A nanobody against an archaeal Roadblock/LC7 protein

Our target is a Roadblock/LC7 domain-containing protein from Archaea: MLERLFVDLVQHQGVIEATLFESDGFVLYTSSTNGRPPSLSTFEDCRKAMGTNDTMTLVMEEGYVLLRNTPLGILSVKCERAANLGSIRLTLDAISWT

Our starting nanobody, numbered sequentially along the chain, is: QVQLVESGGGLVQAGGSLRLSCTASGRISSDFIFAWFRQAPGKERDRVSAINLRFGSIWYHDSVKGRFTISRDNAKNTVYLQMNSLKPEDTAVYYCAAVDYRGIRGPGSYDYWGQGTQVTVSS

Predicted complex (target, then binder):
């Protein structure tokens, strides 16, 4: 169920990594293959950046990070600089959280 | 169905240590999340630690970071909570909880719960 929600997203061209943090920072899902989940400080940075917004795009030197508040927590999607953000956003919007 | 049985609770002086065990019976897989909760009298049940067996991620509540360590022994279907430097405010009934992460339907929901084990820390 949970991994099925992210199949289209993690396979999308330009998506490097997707991580779902629960509201207290516990990593519920990650597509990372390097064996190390993101740290709690990474979660706190994401939450601080979002503030009260339900969606946010962070522009980084090496690419983008798309952030979403979801019913299960904060979804963080790391993207390449050349990524088609419009297409990735459509894929994100298509996720059924129920 | 999965059954969870906690053990290792008891009375300990402040500064002491205890190790709680949560032994699971029934069908357990690497897709499970285990968590330790605690509930003191008159308070809500709070999660103190969790481990996601699928991804290896571990979480601690700020109030226990550096003092408590969650671990697992897959051969024994057992999850442990090592509690060091115990304080009177750690006094609570501690519960083990579990969920198959693939079947999660909502935030913080756990399908299986143990009966609880009392931890009492005297000053």
């Amino acid at each position: 169920m949970l991994e099925r929600l992210f199949v289209d997203l993690v396979q999308h061209q330009g998506v490097i990594e997707a991580t779902l943090f629960e509201s207290d920072g516990f990593v519920l899902y990650t597509s990372s293959t390097n064996g190390r989940p993101p740290s709690l400080s990474t979660f706190e940075d994401c939450r601080k950046a979002m503030g009260t917004n339900d969606t946010m795009t962070l522009v980084m030197e090496e690419g983008y990070v798309l952030l979403r508040n979801t019913p299960l927590g904060i979804l963080s999607v790391k993207c390449e600089r050349a990524a088609n953000l419009g297409s990735i956003r459509l894929t994100l919007d298509a996720i059924s959280w129920t | 169905q999965v059954q969870l049985v906690e053990s290792g609770g008891g009375l300990v002086q402040a500064g002491g240590s205890l190790r709680l065990s949560c032994t699971a019976s029934g069908r357990i897989s690497s897709d499970f999340i285990f968590a330790w909760f605690r509930q003191a009298p008159g308070k809500e049940r709070d999660r103190v630690s969790a481990i996601n067996l699928r991804f290896g991620s571990i979480w601690y509540h700020d109030s226990v970071k550096g003092r408590f360590t969650i671990s697992r022994d897959n051969a024994k279907n057992t999850v442990y909570l090592q509690m060091n430097s115990l304080k009177p405010e750690d006094t609570a009934v501690y519960y083990c909880a579990a969920v198959d992460y693939r079947g999660i339907r909502g935030p913080g929901s756990y399908d299986y719960w143990g009966q609880g084990t009392q931890v009492t820390v005297s000053s």

Every structure and binding effect here is a model's prediction, and none is an experimental result.

We begin with three substitutions in the binder's CDR3 loop: G103Y, I104P and P107Q. This variant is expected to be a stronger binder. Where glycine had no stable contact, Y103 rests against target M1. I104 only grazed target L28, whereas P104 settles against target L2 and L72. Q107, replacing a marginally involved proline, leans on target L72 and hydrogen-bonds to S23 and the backbones of S23 and P71. Binder R102 also gains a backbone-to-backbone hydrogen bond with target L2. The loop seems better anchored, though we cannot divide the credit. All three substitutions carry forward into our parent, the best design so far.

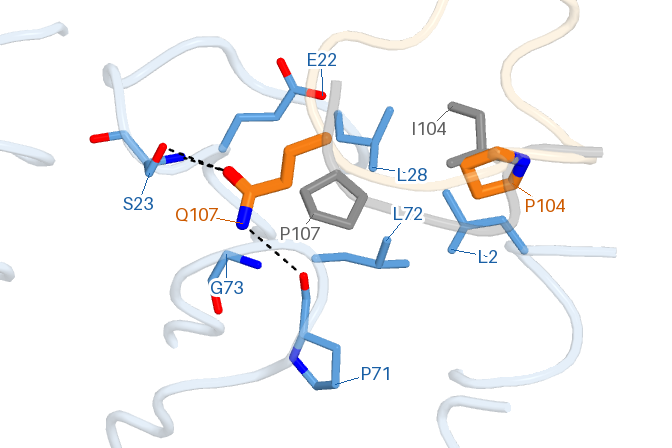
P107Q and I104P, with old side chains in gray, new ones in orange, and target residues including L2, S23 and L72 in blue. Each close-up shows one of several predicted models, with close polar atoms joined by dashes; only those that persist from model to model count as bonds in the text.

Next come Y101F and Y110G, both in CDR3. By the model, this variant is far less likely to bind. In the parent, Y101 lies against target L2 and E3 and hydrogen-bonds to E3, while Y110 only brushes target F26. Phenylalanine lacks the hydroxyl for that bond, and glycine may loosen the loop, but the variant has no reliable pose in which to check either idea. We keep the parent.

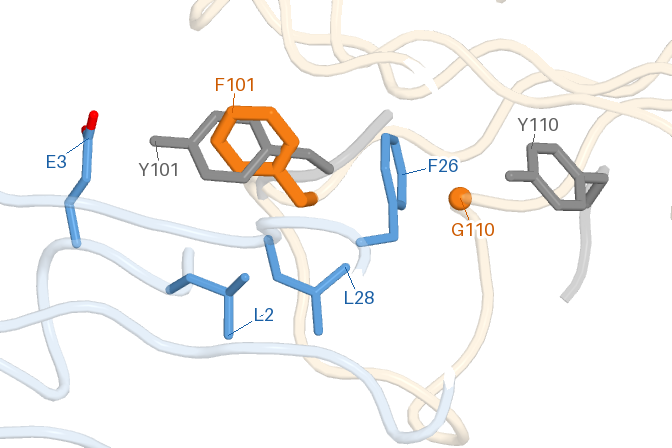
Y101F and Y110G with target L2, E3, F26 and L28.

Moving to CDR2, F55V with G56V is expected to give a weaker binder. The F55 ring covers target strand residues L28, Y29 and T30, which the shorter valine merely skims. Position 56 stays peripheral. Other contacts shift in both directions, but the lost coverage of the strand is a plausible cause, and neither valine is kept.

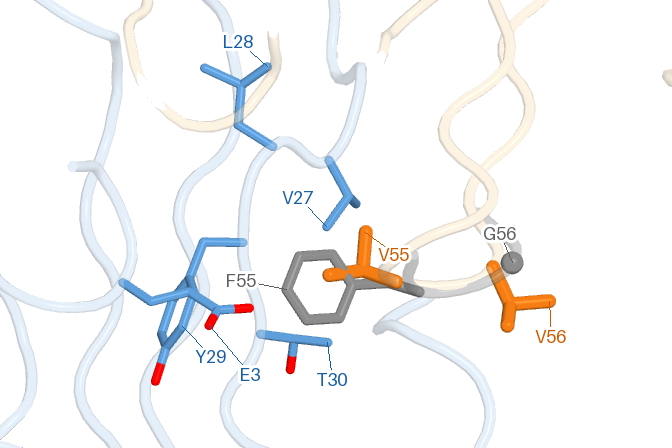
F55V and G56V beside target V27, L28, Y29 and T30.

What about F55Y, together with Y103K in CDR3? The model makes this variant less likely to bind than the parent. Y55 covers the same target strand as phenylalanine, but K103 gives up the contact with target M1, and binder Q107 loses its bond to the target's P71 backbone. I suspect the lysine, since a ring suits a greasy methionine better than a charge does, although the pairing leaves that open.

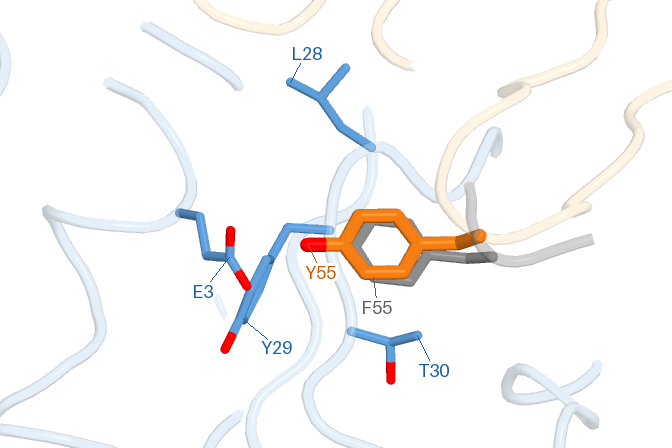
F55Y with target E3, L28, Y29 and T30.

Combining F55G in CDR2 with Q107E in CDR3, we get an expected weaker binder. E107 still hydrogen-bonds to target S23 and P71, but glycine has no side chain to lay across the target strand. Binder Y101 and R102 also lose their hydrogen bonds to target E3 and L2. The missing ring may matter most, though a new negative charge beside target E22 could contribute.

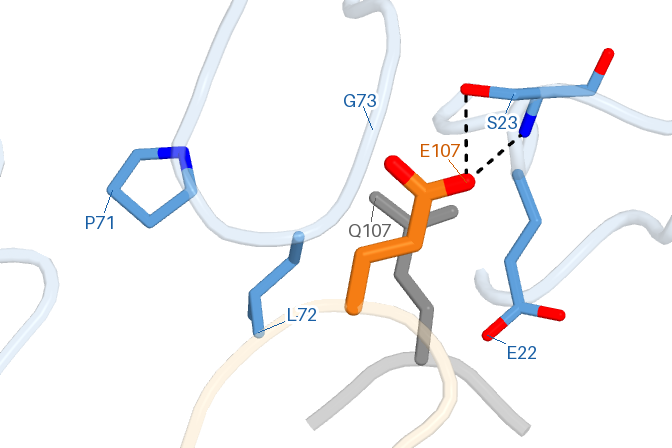
Q107E among target E22, S23, P71, L72 and G73.

Now take I58K in CDR2 and R102Y in CDR3. Binding becomes much less likely, by the model. The parent's I58 hardly meets target F26, whereas R102 lies against target M1 and pairs its backbone with L2. Tyrosine could in principle make that backbone bond too, so perhaps the loop's shape or charge matters. The variant cannot be placed with confidence, leaving the cause unresolved.

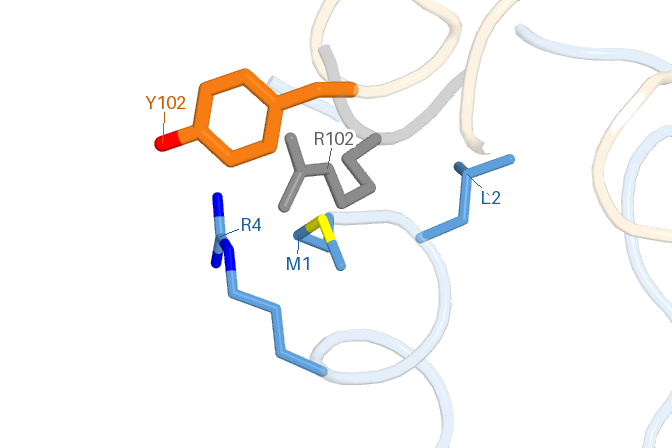
R102Y near target M1, L2 and R4.

With I51L and S57Q, both in CDR2, the nanobody is expected to be a far weaker binder. Position 51 remains at the fringe of target F26. Glutamine at 57 touches target F26 and V27, but loses serine's hydrogen bond to the V27 backbone and its contact with P37. Binder F55 also slips off target L28. One reading is that a long side chain at 57 crowds the loop away from the strand.

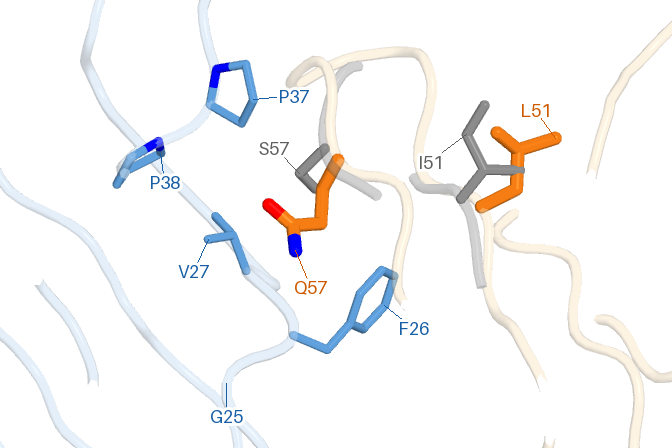
S57Q and I51L with target G25, F26, V27 and P37.

Staying in CDR2, we try A50V and I51T, a pair the model finds far less likely to bind. In the parent, the small A50 side chain sits directly against target F26, which I51 scarcely reaches. A branched valine may leave too little room for that ring, and threonine may weaken the loop's hydrophobic support. Without a dependable pose, both remain inferences.

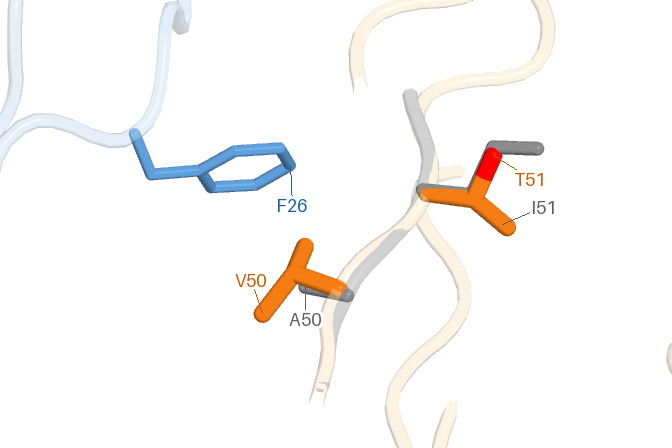
A50V and I51T by target F26, with the variant laid onto the parent's pose.

The next variant spans the three loops, with I33L in CDR1, I58M in CDR2 and R102K in CDR3. It is expected to be a much weaker binder. The parent's I33 presses against target F26, I58 lies at that ring's edge, and R102 holds target M1 and L2. No trustworthy complex emerges, so we cannot single out a culprit, but even conservative substitutions alter shape.

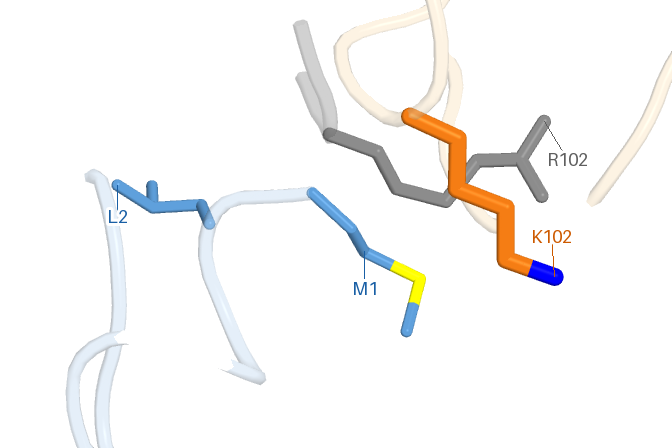
R102K beside target M1 and L2.

Then we have A50L in CDR2 with Y101F and Y103F in CDR3. By the model, the chance of binding falls sharply. The original residues meet target F26, L2 and E3, and M1, respectively, and the variant's placement is uncertain. Enlarging A50 and removing the Y101 hydroxyl have each accompanied a large loss before, so either could be responsible.

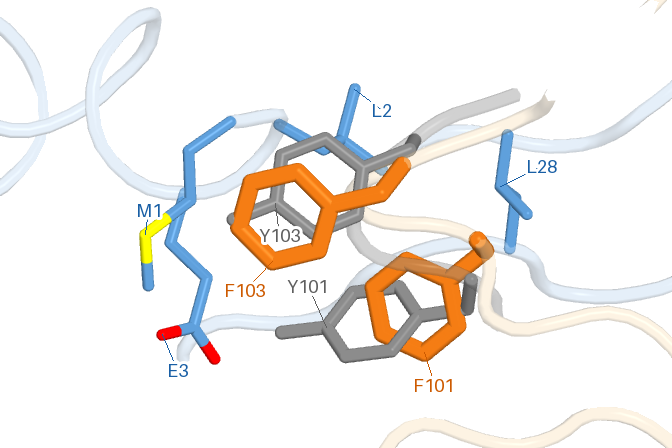
Y101F and Y103F near target M1, L2 and E3, with the variant laid onto the parent's pose.

Suppose we introduce two glutamates, W59E in CDR2 and R102E in CDR3. A far weaker binder is expected. In the parent, W59 covers target D24 and F26 and hydrogen-bonds to the D24 backbone, while R102 engages the target's first residues. The model offers no convincing pose, but losing a broad ring and adding negative charge near target D24 and E3 both look unfavorable.

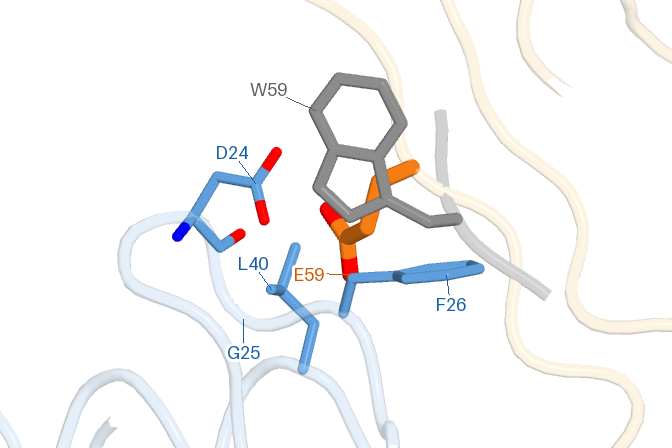
W59E with target D24, G25, F26 and L40.

Here are two aromatic substitutions, F55W in CDR2 and R102F in CDR3. The variant is much less likely to bind, by the model. Its pose is too uncertain to tell us what survives of the parent's contacts with the target's L28 to T30 strand or with M1 and L2. Tryptophan may be too bulky, or arginine hard to replace.

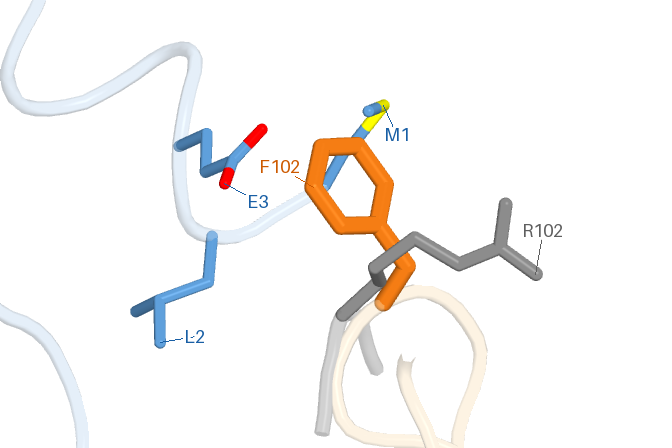
R102F by target M1, L2 and E3, with the variant laid onto the parent's pose.

Within CDR3, P104A and Q107P together are expected to make a weaker binder. A104 loses proline's contacts with target L2 and L72. P107, the starting residue restored, only skirts target E22 and S23 and cannot donate hydrogen bonds as glutamine does. This suggests a role for Q107 without isolating it. Our parent is still the first variant.

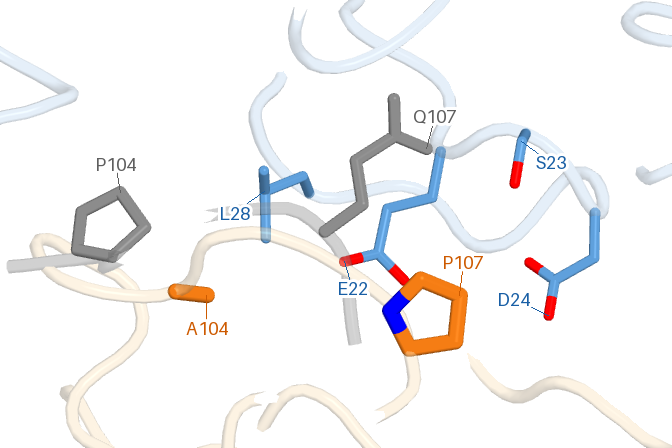
Q107P and P104A near target E22, S23, D24 and L28, with the parent laid onto the variant's pose.

In the same loop, we try P104V and G106Y. This variant is more likely to bind, by the model. Valine trades proline's contacts with target L2 and L72 for a hydrophobic contact with L28. Y106, like the glycine before it, just brushes target L72, and binder Y101 no longer nestles against target E3. These contacts do not clearly explain the gain. Both substitutions enter the parent.

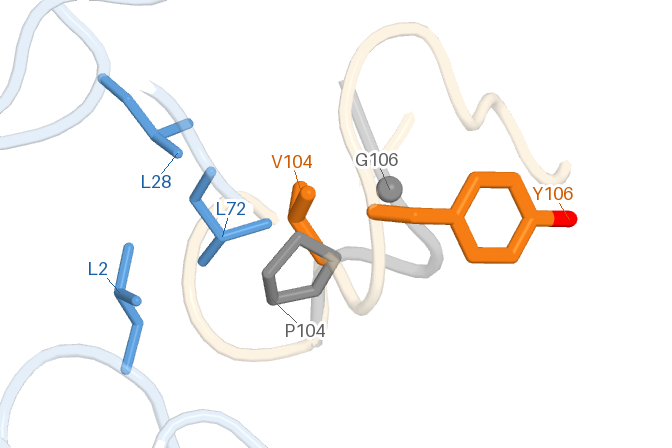
P104V and G106Y with target L2, L28 and L72.

To that parent we add I28V in CDR1 and S57A in CDR2, and the result is expected to be a stronger binder. Binder position 28 makes no lasting target contact either way. A57 stays against target V27, but gives up serine's backbone hydrogen bond there and the contact with target P37. So that bond appears dispensable, and size may better explain the earlier glutamine result. The contacts leave the gain itself unexplained. We carry both substitutions forward.

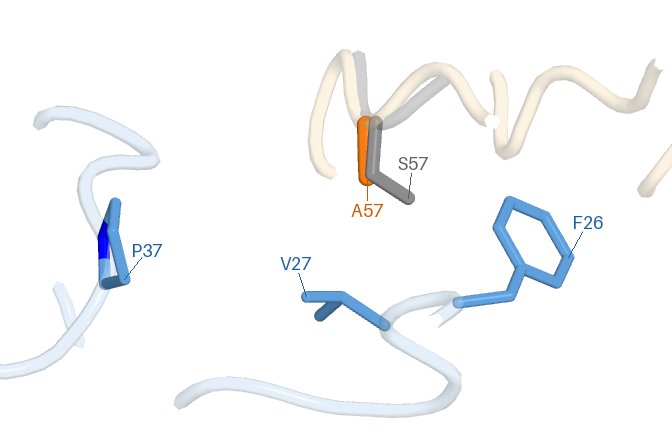
S57A beside target F26, V27 and P37.

Now consider W59M in CDR2 with R102W in CDR3. The model rates this variant far less likely to bind. Methionine still touches target D24 and F26, but lacks the ring NH that can bond to the D24 backbone. W102 moves onto target E3, abandoning M1 and the backbone bond with L2, and binder Y103 loses target M1 too. Both loops seem to suffer, and the parent stands.

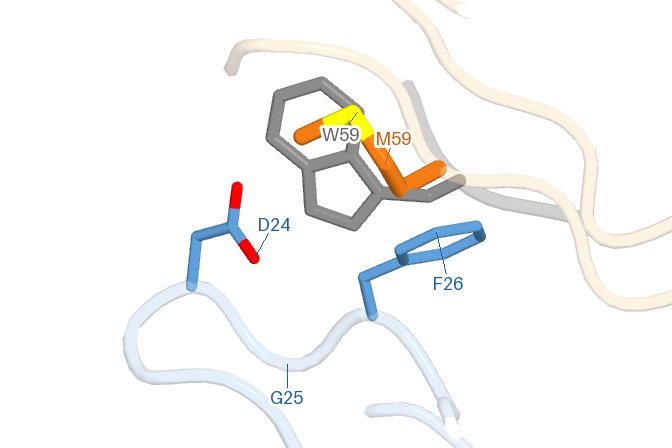
W59M with target D24, G25 and F26.

The best design overall therefore carries I28V, S57A, G103Y, I104V, G106Y and P107Q, and is expected to be a far stronger binder than the start, with a confidently predicted interface. Its sequence is: QVQLVESGGGLVQAGGSLRLSCTASGRVSSDFIFAWFRQAPGKERDRVSAINLRFGAIWYHDSVKGRFTISRDNAKNTVYLQMNSLKPEDTAVYYCAAVDYRYVRYQGSYDYWGQGTQVTVSS

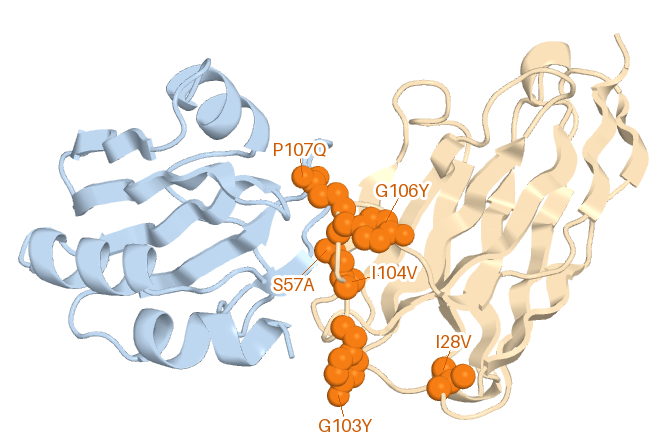
The final complex, with the target pale blue, the binder pale orange, and side chains that differ from the start as orange spheres.

So what does this target want? The predictions favor a snug pocket around target F26, built from binder I33, R47, A50, N52 and W59. R47 also forms salt bridges with target E22 and D24, while N52 and W59 hydrogen-bond to the target backbone. Alongside, they favor phenylalanine at binder position 55 across the target strand, and a small residue at 57. In CDR3, they favor Y101, R102 and Y103 gripping target M1 to E3, a compact hydrophobic residue at 104, best as valine paired with Y106, and glutamine at 107 bonding to target S23.

The predictions argue against enlarging binder positions 50 or 57, shrinking 55, removing the Y101 hydroxyl, replacing W59 or R102, and adding acids near this acidic surface. Because the substitutions always came in groups, each of those preferences remains an inference.